Biochemist: The site on this Bacteroides acetyltransferase mixes acidic, basic and nonpolar side chains across strands and loops. How does an antibody Fv complement such a patchwork?

Target: MKKHIKKAIKRFLGIPIPLSIKQLLVKHCVEGDLDSAYGNYCYIHNKGSIRLGSNVLFMSEPNGSVFKVAMSTYLSDSELFIGSNSKLNGVAIHCNEKITIGQNCLLAPGVVLCDNDSHRISVDYEERMKSPASAPIVLADNVWIGMNSIVLKGVTIGENSIVAAGSVVTKNLPANGLYGGNPAKLIKVID

Starting Fv: VH: QVQLQQSGSELVRPGASVKLSCKASGYSLTGRYMHWVKQRPGQGLEWIGTIRTRSGKAYYDEKFKNKATLTVDTSSSTAFMQLSSLTSEDSAVYFCTRDEIVRRRRLYFGYWGQGTLVTVSA VL: QAVVTQESALTTSPGETVTLTCRSSTGAITEIYEVNWVQEKPDHFFTGLIGDTNIRLPGVPARFSGSLIGHKAALTITGAQTEDESVYFCALEAARLSVFGGGTKLTVL

Predicted complex (target, then binder):
């Protein structure tokens, strides 16, 4: 009831009304179940393809943090998929090749997924500006990535696995484990 | 119309190498994945690998990592597969197949070449 | 690595609904997999049917549909026709690596 009254007052006063998450997803050509998507805001740069399952959460600045959700596909052949019921809490996703997030994943504030080196690894500045190497990232179902963790190119994280806060994942992580550190290593198997 | 024209049949000796070609017409190879598939007589399909045409990066099934090398020449719209150290087990028909983009989604194995028969004979 | 298993043969009749399945030795086929279905007609004539699990390629009849059912991938032909007699392959893709199933010979009597 009061929501539409506040909206009408803002229009009368000339105050801009920010786009809903669904409107942002439509504006930036995201595919999939946009009607069930929820949350507040997501920065979207979509040069390739972004697709969602059902009930995906986009929660920027969760609990007063400074982290916005950001999804970027940088090339026409870049592909990003986010599976059903996954929750993106202030996550930055940088996709040059392919990033796949399974169902029921929990991504905490400050998490970064980057499937590329951003720049070419070289001592020469001009070579650095050339196309970077990339390799796919896969998060299987029910993966939990703790705050401020980084998942690097070519990594597959098996189902049900947990990455502790502040970790850097440089290699594949098997299913059903708790991992942590830089580089992330097995802490314990989860029963 | 997308058409994939493969090179002609090959009769080769054990231990030799062969390079198969797959020329695309009616579209650009930019931003595509070209796949290669093996079919031995009376048998099913084996995926050999795929190549990302933008970068030339190839991905292989483990069985083919030391057998096949995928390359692409975007100026001629042609993909290549070199098979090395040929044995009788490599006698098969080899197909190239390319993805299709439908409503911004990549569909693998959309269009198929006619196949190239490779016969390895002493 | 993963072994993809399909029914070796199925028989149906014109007008019937038939479902072909595809399963992985590594576990359930979930949304992280992209599932593709390919038809082989006589003389090694291959054509893509379904990609990305449930999207028909251009020109594929509407009687063909793809889905995930009971942790398997499925190809359903609703109202089978005699020209649907073929071998059908599924392929699973993750992280740019694909594996074909063994193929299902569909007979339409």
């Amino acid at each position: 009831m009061k929501k539409h009254i506040k909206k009408a007052i803002k229009r009368f006063l000339g105050i801009p009304i920010p786009l809903s998450i669904k409107q942002l997803l439509v504006k930036h050509c995201v595919e999939g179940d946009l009607d069930s998507a929820y949350g507040n805001y997501c920065y979207i740069h979509n040069k390739g393809s972004i697709r969602l399952g059902s009930n995906v959460l986009f929660m920027s600045e969760p609990n007063g943090s400074v982290f916005k959700v950001a999804m970027s596909t940088y090339l026409s052949d870049s592909e990003l998929f986010i599976g059903s019921n996954s929750k993106l809490n202030g996550v930055a996703i940088h996709c040059n090749e392919k990033i796949t997030i399974g169902q029921n994943c929990l991504l905490a504030p400050g998490v970064v997924l980057c499937d590329n080196d951003s720049h070419r690894i070289s001592v020469d500045y001009e070579e650095r500006m050339k196309s970077p190497a990339s390799a796919p990232i896969v998060l299987a179902d029910n993966v939990w990535i703790g705050m401020n963790s980084i998942v690097l190119k070519g990594v597959t994280i098996g189902e049900n696995s947990i990455v502790a806060a502040g970790s850097v994942v440089t290699k594949n992580l098997p299913a059903n484990g708790l991992y942590g550190g830089n580089p992330a290593k097995l802490i314990k198997v989860i029963d | 119309q997308v058409q994939l024209q493969q090179s002609g049949s090959e009769l080769v000796r054990p231990g030799a190498s062969v390079k198969l070609s797959c020329k695309a017409s009616g579209y650009s190879l930019t931003g595509r994945y070209m796949h290669w598939v093996k079919q031995r007589p009376g048998q099913g399909l084996e995926w050999i690998g795929t190549i990302r045409t933008r970068s030339g990066k190839a991905y292989y099934d483990e069985k083919f990592k030391n057998k096949a090398t995928l390359t692409v020449d975007t100026s001629s719209s042609t993909a290549f597969m070199q098979l090395s150290s040929l044995t009788s087990e490599d006698s098969a028909v080899y197909f190239c197949t390319r993805d299709e983009i439908v409503r911004r989604r990549r569909l693998y194995f959309g269009y198929w070449g006619q196949g190239t028969l490779v016969t390895v004979s002493a | 690595q993963a072994v993809v298993t399909q029914e070796s043969a199925l028989t149906t009749s014109p007008g019937e609904t038939v479902t072909l399945t595809c399963r992985s030795s590594t576990g359930a086929i979930t949304e992280i997999y992209e599932v593709n279905w390919v038809q082989e007609k006589p003389d090694h004539f291959f054509t893509g049917l379904i990609g990305d699990t449930n999207i028909r390629l251009p020109g594929v009849p509407a009687r063909f549909s793809g889905s995930l059912i009971g942790h398997k991938a499925a190809l359903t032909i609703t109202g089978a026709q005699t020209e649907d007699e073929s071998v059908y392959f599924c392929a699973l893709e993750a992280a740019r690596l694909s594996v074909f199933g063994g193929g299902t010979k569909l007979t339409v009597l």

Structural biologist: Mutations let us probe that, each made on the current lead, which is initially the starting Fv. All structures and effects on binding here are model predictions, untested by any assay. Numbering is sequential along each chain. Antibody residues carry HC or LC for heavy or light chain, and all others are the target's.

Biochemist: What does HC R106H do in CDR-H3?

Structural biologist: Predicted affinity decreases sharply. HC Arg106 lies against Glu79 and forms a salt bridge with it. The histidine instead sits by Lys47, Leu75 and Ser76, hydrogen-bonding to the Ser76 backbone, and the Fv docks differently. Shorter and mostly neutral, it probably cannot sustain the charge pairing.

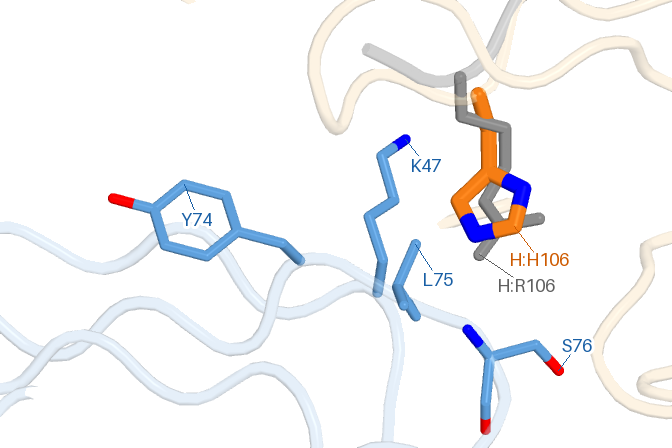
HC R106H near Lys47, Tyr74, Leu75 and Ser76, with the old binder overlaid on the new pose; the old side chain is gray, the new one orange and target residues blue. These views use one predicted model apiece and draw its polar contacts as dashes; the text follows the consensus of the predictions, so the two can differ.

Biochemist: And HC R103G, in the same loop?

Structural biologist: Predicted affinity is essentially unchanged. Both arginine and glycine only graze the target's Glu31, so there seems little to lose. HC Arg104 gains contacts with Cys29, Ser49 and the Asn46 backbone, without net benefit. The current lead stays.

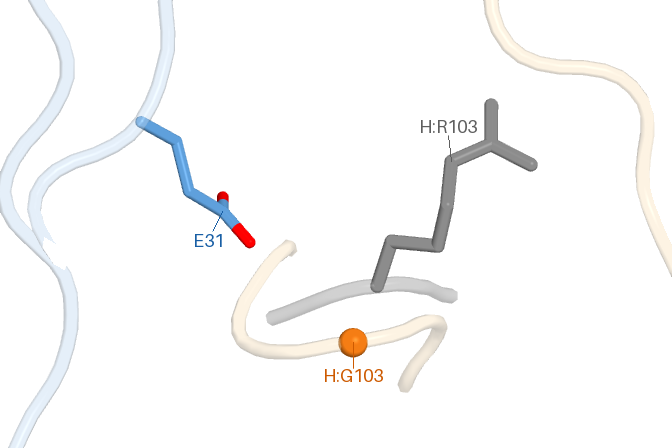
HC R103G beside the target's Glu31.

Biochemist: What about LC E34Y in CDR-L1?

Structural biologist: It scores level with the current lead and is not kept. LC Glu34 pairs with Lys98 but sits close to the like-charged Glu79. Tyrosine hydrogen-bonds to Glu79 and rests against Lys98. Relieving a repulsion plausibly offsets losing a salt bridge.

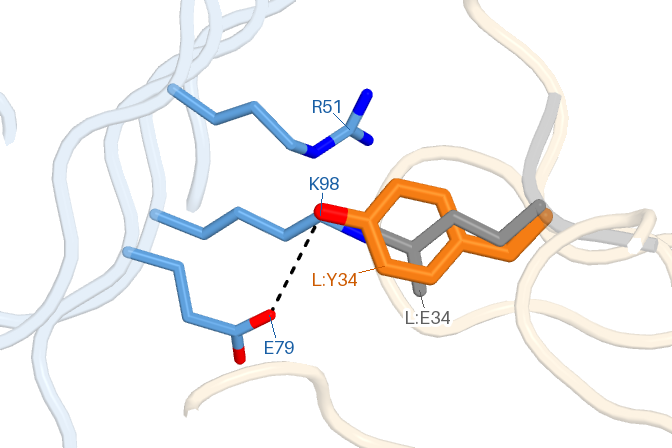
LC E34Y with Arg51, Glu79 and Lys98.

Biochemist: How does HC R106N fare?

Structural biologist: The predicted effect is strongly negative. The model cannot place this variant reliably, so its contacts are unknown. A short, neutral amide cannot reproduce arginine's salt bridge to Glu79, which may be the cause.

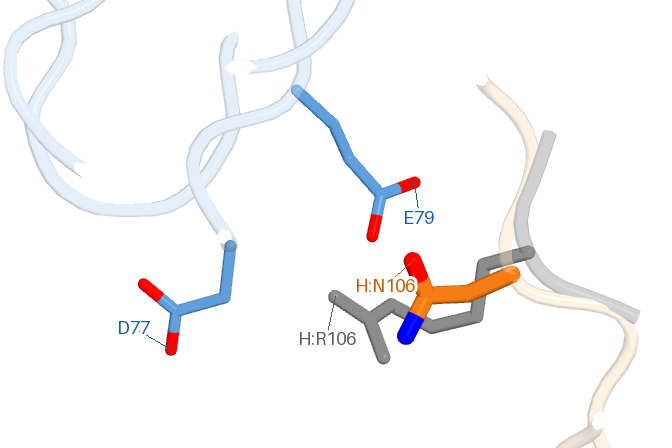
HC R106N overlaid on the earlier design's pose, near Asp77 and Glu79.

Biochemist: And HC R52L, over in CDR-H2?

Structural biologist: Predicted affinity is lower. HC Arg52 forms salt bridges with Asp77 and Glu97 and hydrogen-bonds to Ser134 and the Asn96 backbone. Leucine merely leans on Asp77. HC Arg54 also loses its bond to Ser76, and HC Arg106 its packing on Glu79. A hydrocarbon seems a poor partner for this acidic spot.

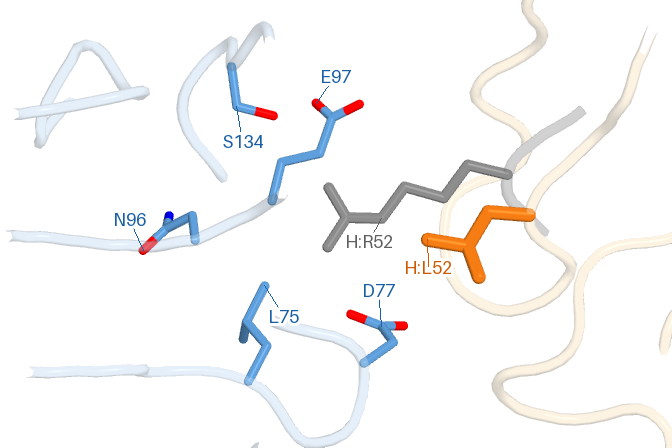
HC R52L among Leu75, Asp77, Asn96, Glu97 and Ser134.

Biochemist: What happens with LC R96Y in CDR-L3?

Structural biologist: The predicted effect is neutral, so the arginine remains. LC Arg96 pairs with Glu79 while pressing against the like-charged Lys98. Tyrosine gives up both attraction and repulsion, and lies along Glu97, Lys98 and Pro136, while HC Arg104 gains contacts with Cys29 and Asn46. These changes may roughly cancel.

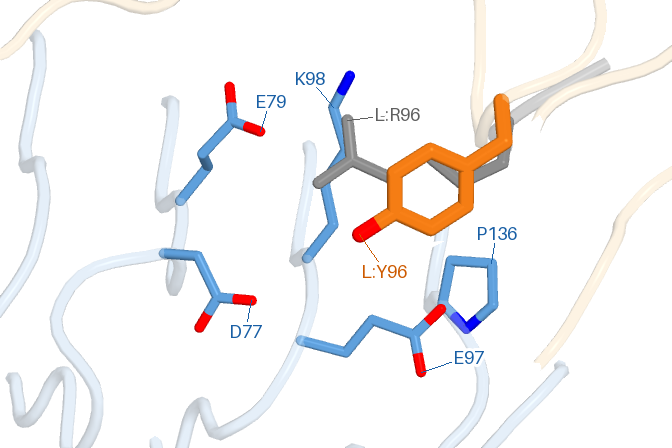
LC R96Y with Asp77, Glu79, Glu97, Lys98 and Pro136.

Biochemist: And LC A94V, two residues away?

Structural biologist: Predicted affinity increases, and this becomes the current lead. LC Ala94 has no lasting contact with the target, whereas valine reaches Val138 on a strand. The two extra methyl groups probably bury some nonpolar surface without sacrificing a polar bond.

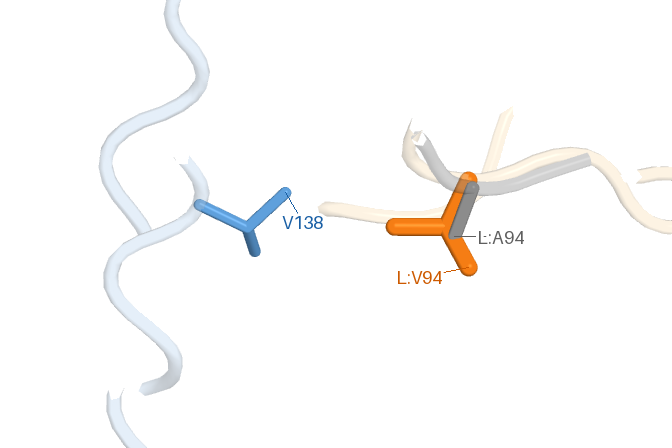
LC A94V next to Val138.

Biochemist: With that valine in place, what does HC R106Y do?

Structural biologist: It scores far below the current lead. Tyrosine lies against Asp77 and Glu79, but the salt bridge is gone, as is a hydrogen bond from HC Tyr33 to Glu97. Touching Glu79 apparently cannot substitute for pairing with its charge.

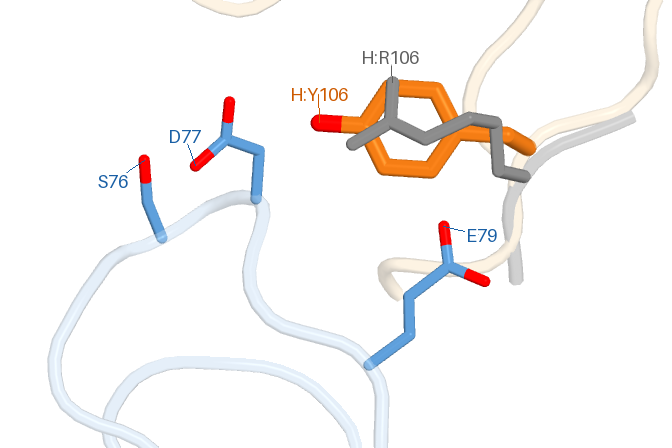
HC R106Y near Ser76, Asp77 and Glu79.

Biochemist: And HC R106F?

Structural biologist: Predicted affinity is much lower. Phenylalanine sits against Lys47 and Leu75 instead of Glu79, in an altered binding orientation. All four replacements lack arginine's long, positively charged side chain, the likeliest common explanation.

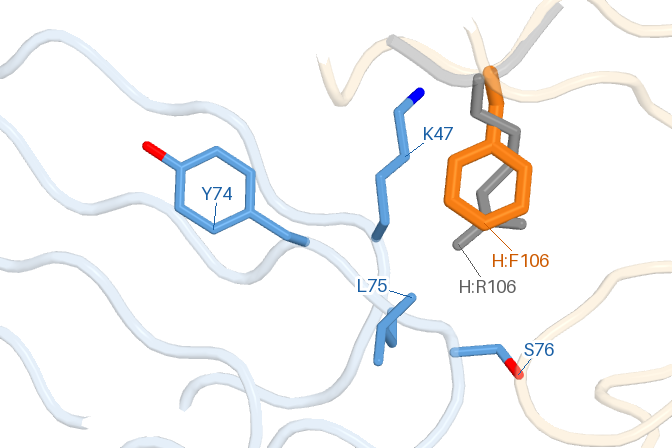
HC R106F near Lys47, Tyr74, Leu75 and Ser76, with the old binder overlaid on the new pose.

Biochemist: How about HC R52H?

Structural biologist: Predicted affinity decreases steeply. Arginine's network shrinks to a hydrogen bond with Asp77, and HC Arg54 loses contacts with Leu75, Ser76 and Asp77. LC Glu31 gains a touch on Gln103. Like leucine, histidine probably lacks the charge and reach to span both acids, though the contacts do not clearly explain why it fares worse.

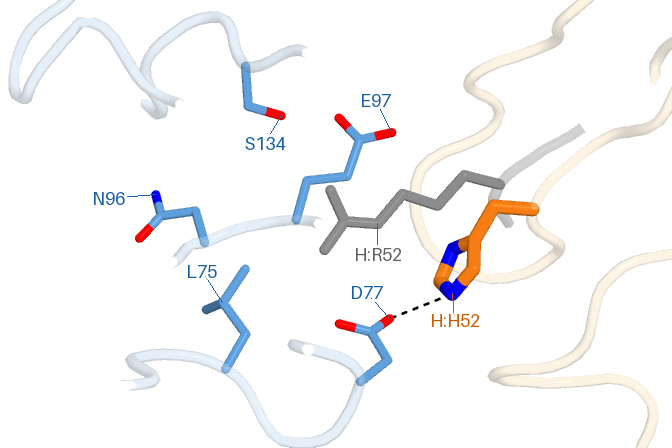
HC R52H among Leu75, Asp77, Asn96, Glu97 and Ser134.

Biochemist: What does LC E31Y do in CDR-L1?

Structural biologist: It scores about the same as the current lead, which stays. LC Glu31 rests on Phe81 and hydrogen-bonds to the side chain and backbone of Ser84. Tyrosine keeps only the Phe81 contact, while LC Arg96 gains one with Pro136. Aromatic packing may compensate for the lost bonds.

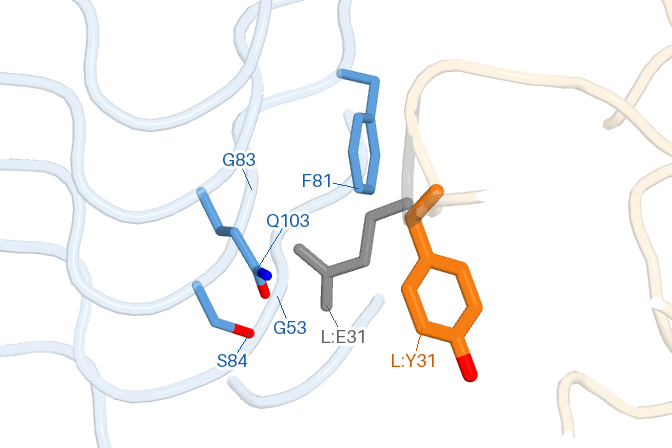
LC E31Y with Gly53, Phe81, Gly83, Ser84 and Gln103.

Biochemist: And HC Y59V in CDR-H2?

Structural biologist: The predicted effect is negative. HC Tyr59 hydrogen-bonds to Glu97 and lies against it and Pro136; valine, presumably too short, holds no stable contact. HC Tyr33 loses its bond to Glu97, and HC Arg52 its links to Asp77 and the Asn96 backbone. New contacts, including a salt bridge from HC Lys57 to Glu97, do not appear to make up for that.

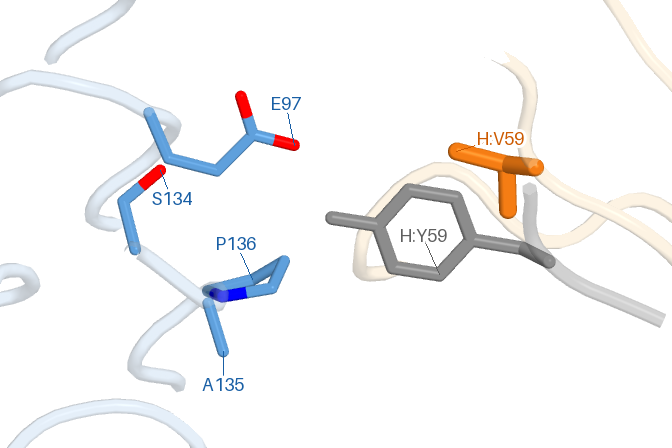
HC Y59V near Glu97, Ser134, Ala135 and Pro136.

Biochemist: What about HC K57F, nearby?

Structural biologist: Predicted affinity is far lower. HC Lys57 donates a hydrogen bond to the Ser134 backbone. Phenylalanine has no side-chain donor and finds no consistent partner, and LC Glu31 loses a bond to Ser84. Those modest losses do not fully explain so large a drop.

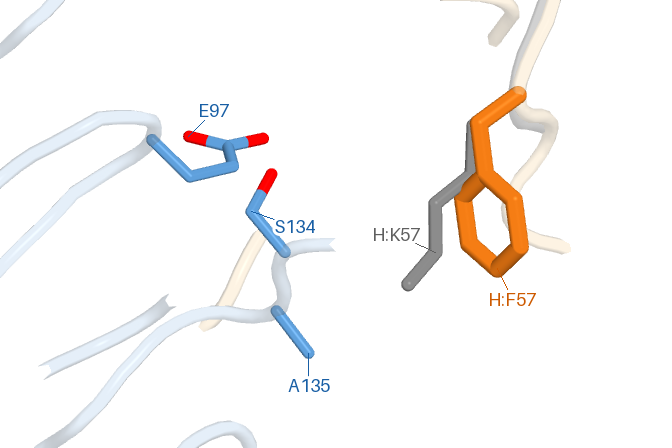
HC K57F near Glu97, Ser134 and Ala135.

Biochemist: And HC R32G in CDR-H1?

Structural biologist: It scores above the current lead and replaces it. HC Arg32 has no persistent target contact, whereas glycine hydrogen-bonds to Asp77 through its own backbone. Removing the side chain may let the loop settle closer.

Other contacts shift too. HC Arg106 loses its salt bridge to Glu79, while HC Arg105 gains one and bonds to Ser49. HC Arg104 trades its bond to Ser49 for one to the Asn46 backbone, and HC Arg52 lets go of Ser134. The gain therefore cannot be assigned to one bond.

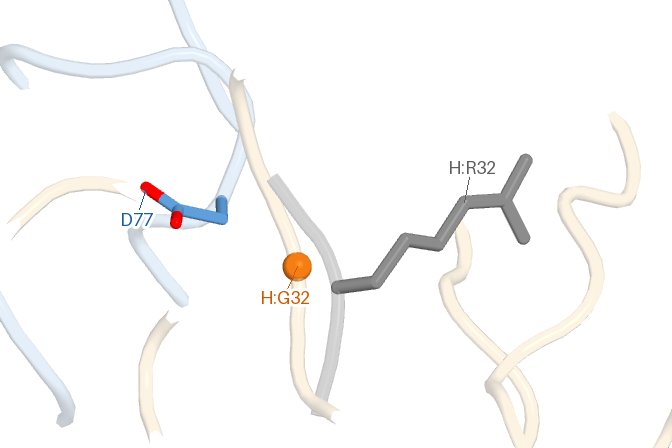
HC R32G beside Asp77.

Biochemist: Which design comes out best overall?

Structural biologist: The one carrying LC A94V and HC R32G. Its predicted affinity is far higher than the starting Fv's, and its interface is modelled with confidence.

Final Fv: VH: QVQLQQSGSELVRPGASVKLSCKASGYSLTGGYMHWVKQRPGQGLEWIGTIRTRSGKAYYDEKFKNKATLTVDTSSSTAFMQLSSLTSEDSAVYFCTRDEIVRRRRLYFGYWGQGTLVTVSA VL: QAVVTQESALTTSPGETVTLTCRSSTGAITEIYEVNWVQEKPDHFFTGLIGDTNIRLPGVPARFSGSLIGHKAALTITGAQTEDESVYFCALEVARLSVFGGGTKLTVL

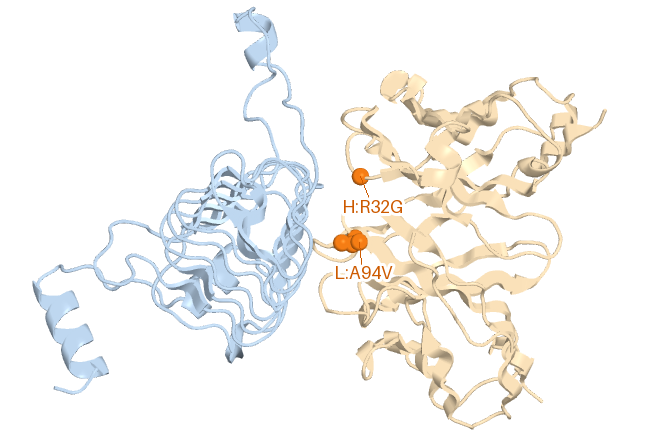
The final complex, with the target pale blue, the binder pale orange and the side chains that differ from the start as orange spheres.

Biochemist: So what does this target want from a binder?

Structural biologist: The predictions favor long, positive side chains facing Asp77, Glu79 and Glu97, particularly arginines at HC 52 and HC 106. In the final design, HC Arg106 contacts Ser76 and Asp77 while HC Arg105 pairs with Glu79, so the partners can shift. The predictions also favor tyrosine at HC 59 for Glu97 and Pro136, lysine at HC 57 for the Ser134 backbone, nonpolar valine at LC 94 against Val138, and glycine at HC 32 beside Asp77.

HC 103 tolerates glycine, and LC 31, 34 and 96 each tolerate tyrosine, with no predicted gain. What the predictions disfavor is shortening HC Tyr59, or replacing the charges at HC 52, 57 and 106 with neutral side chains, even ones that still touch the target.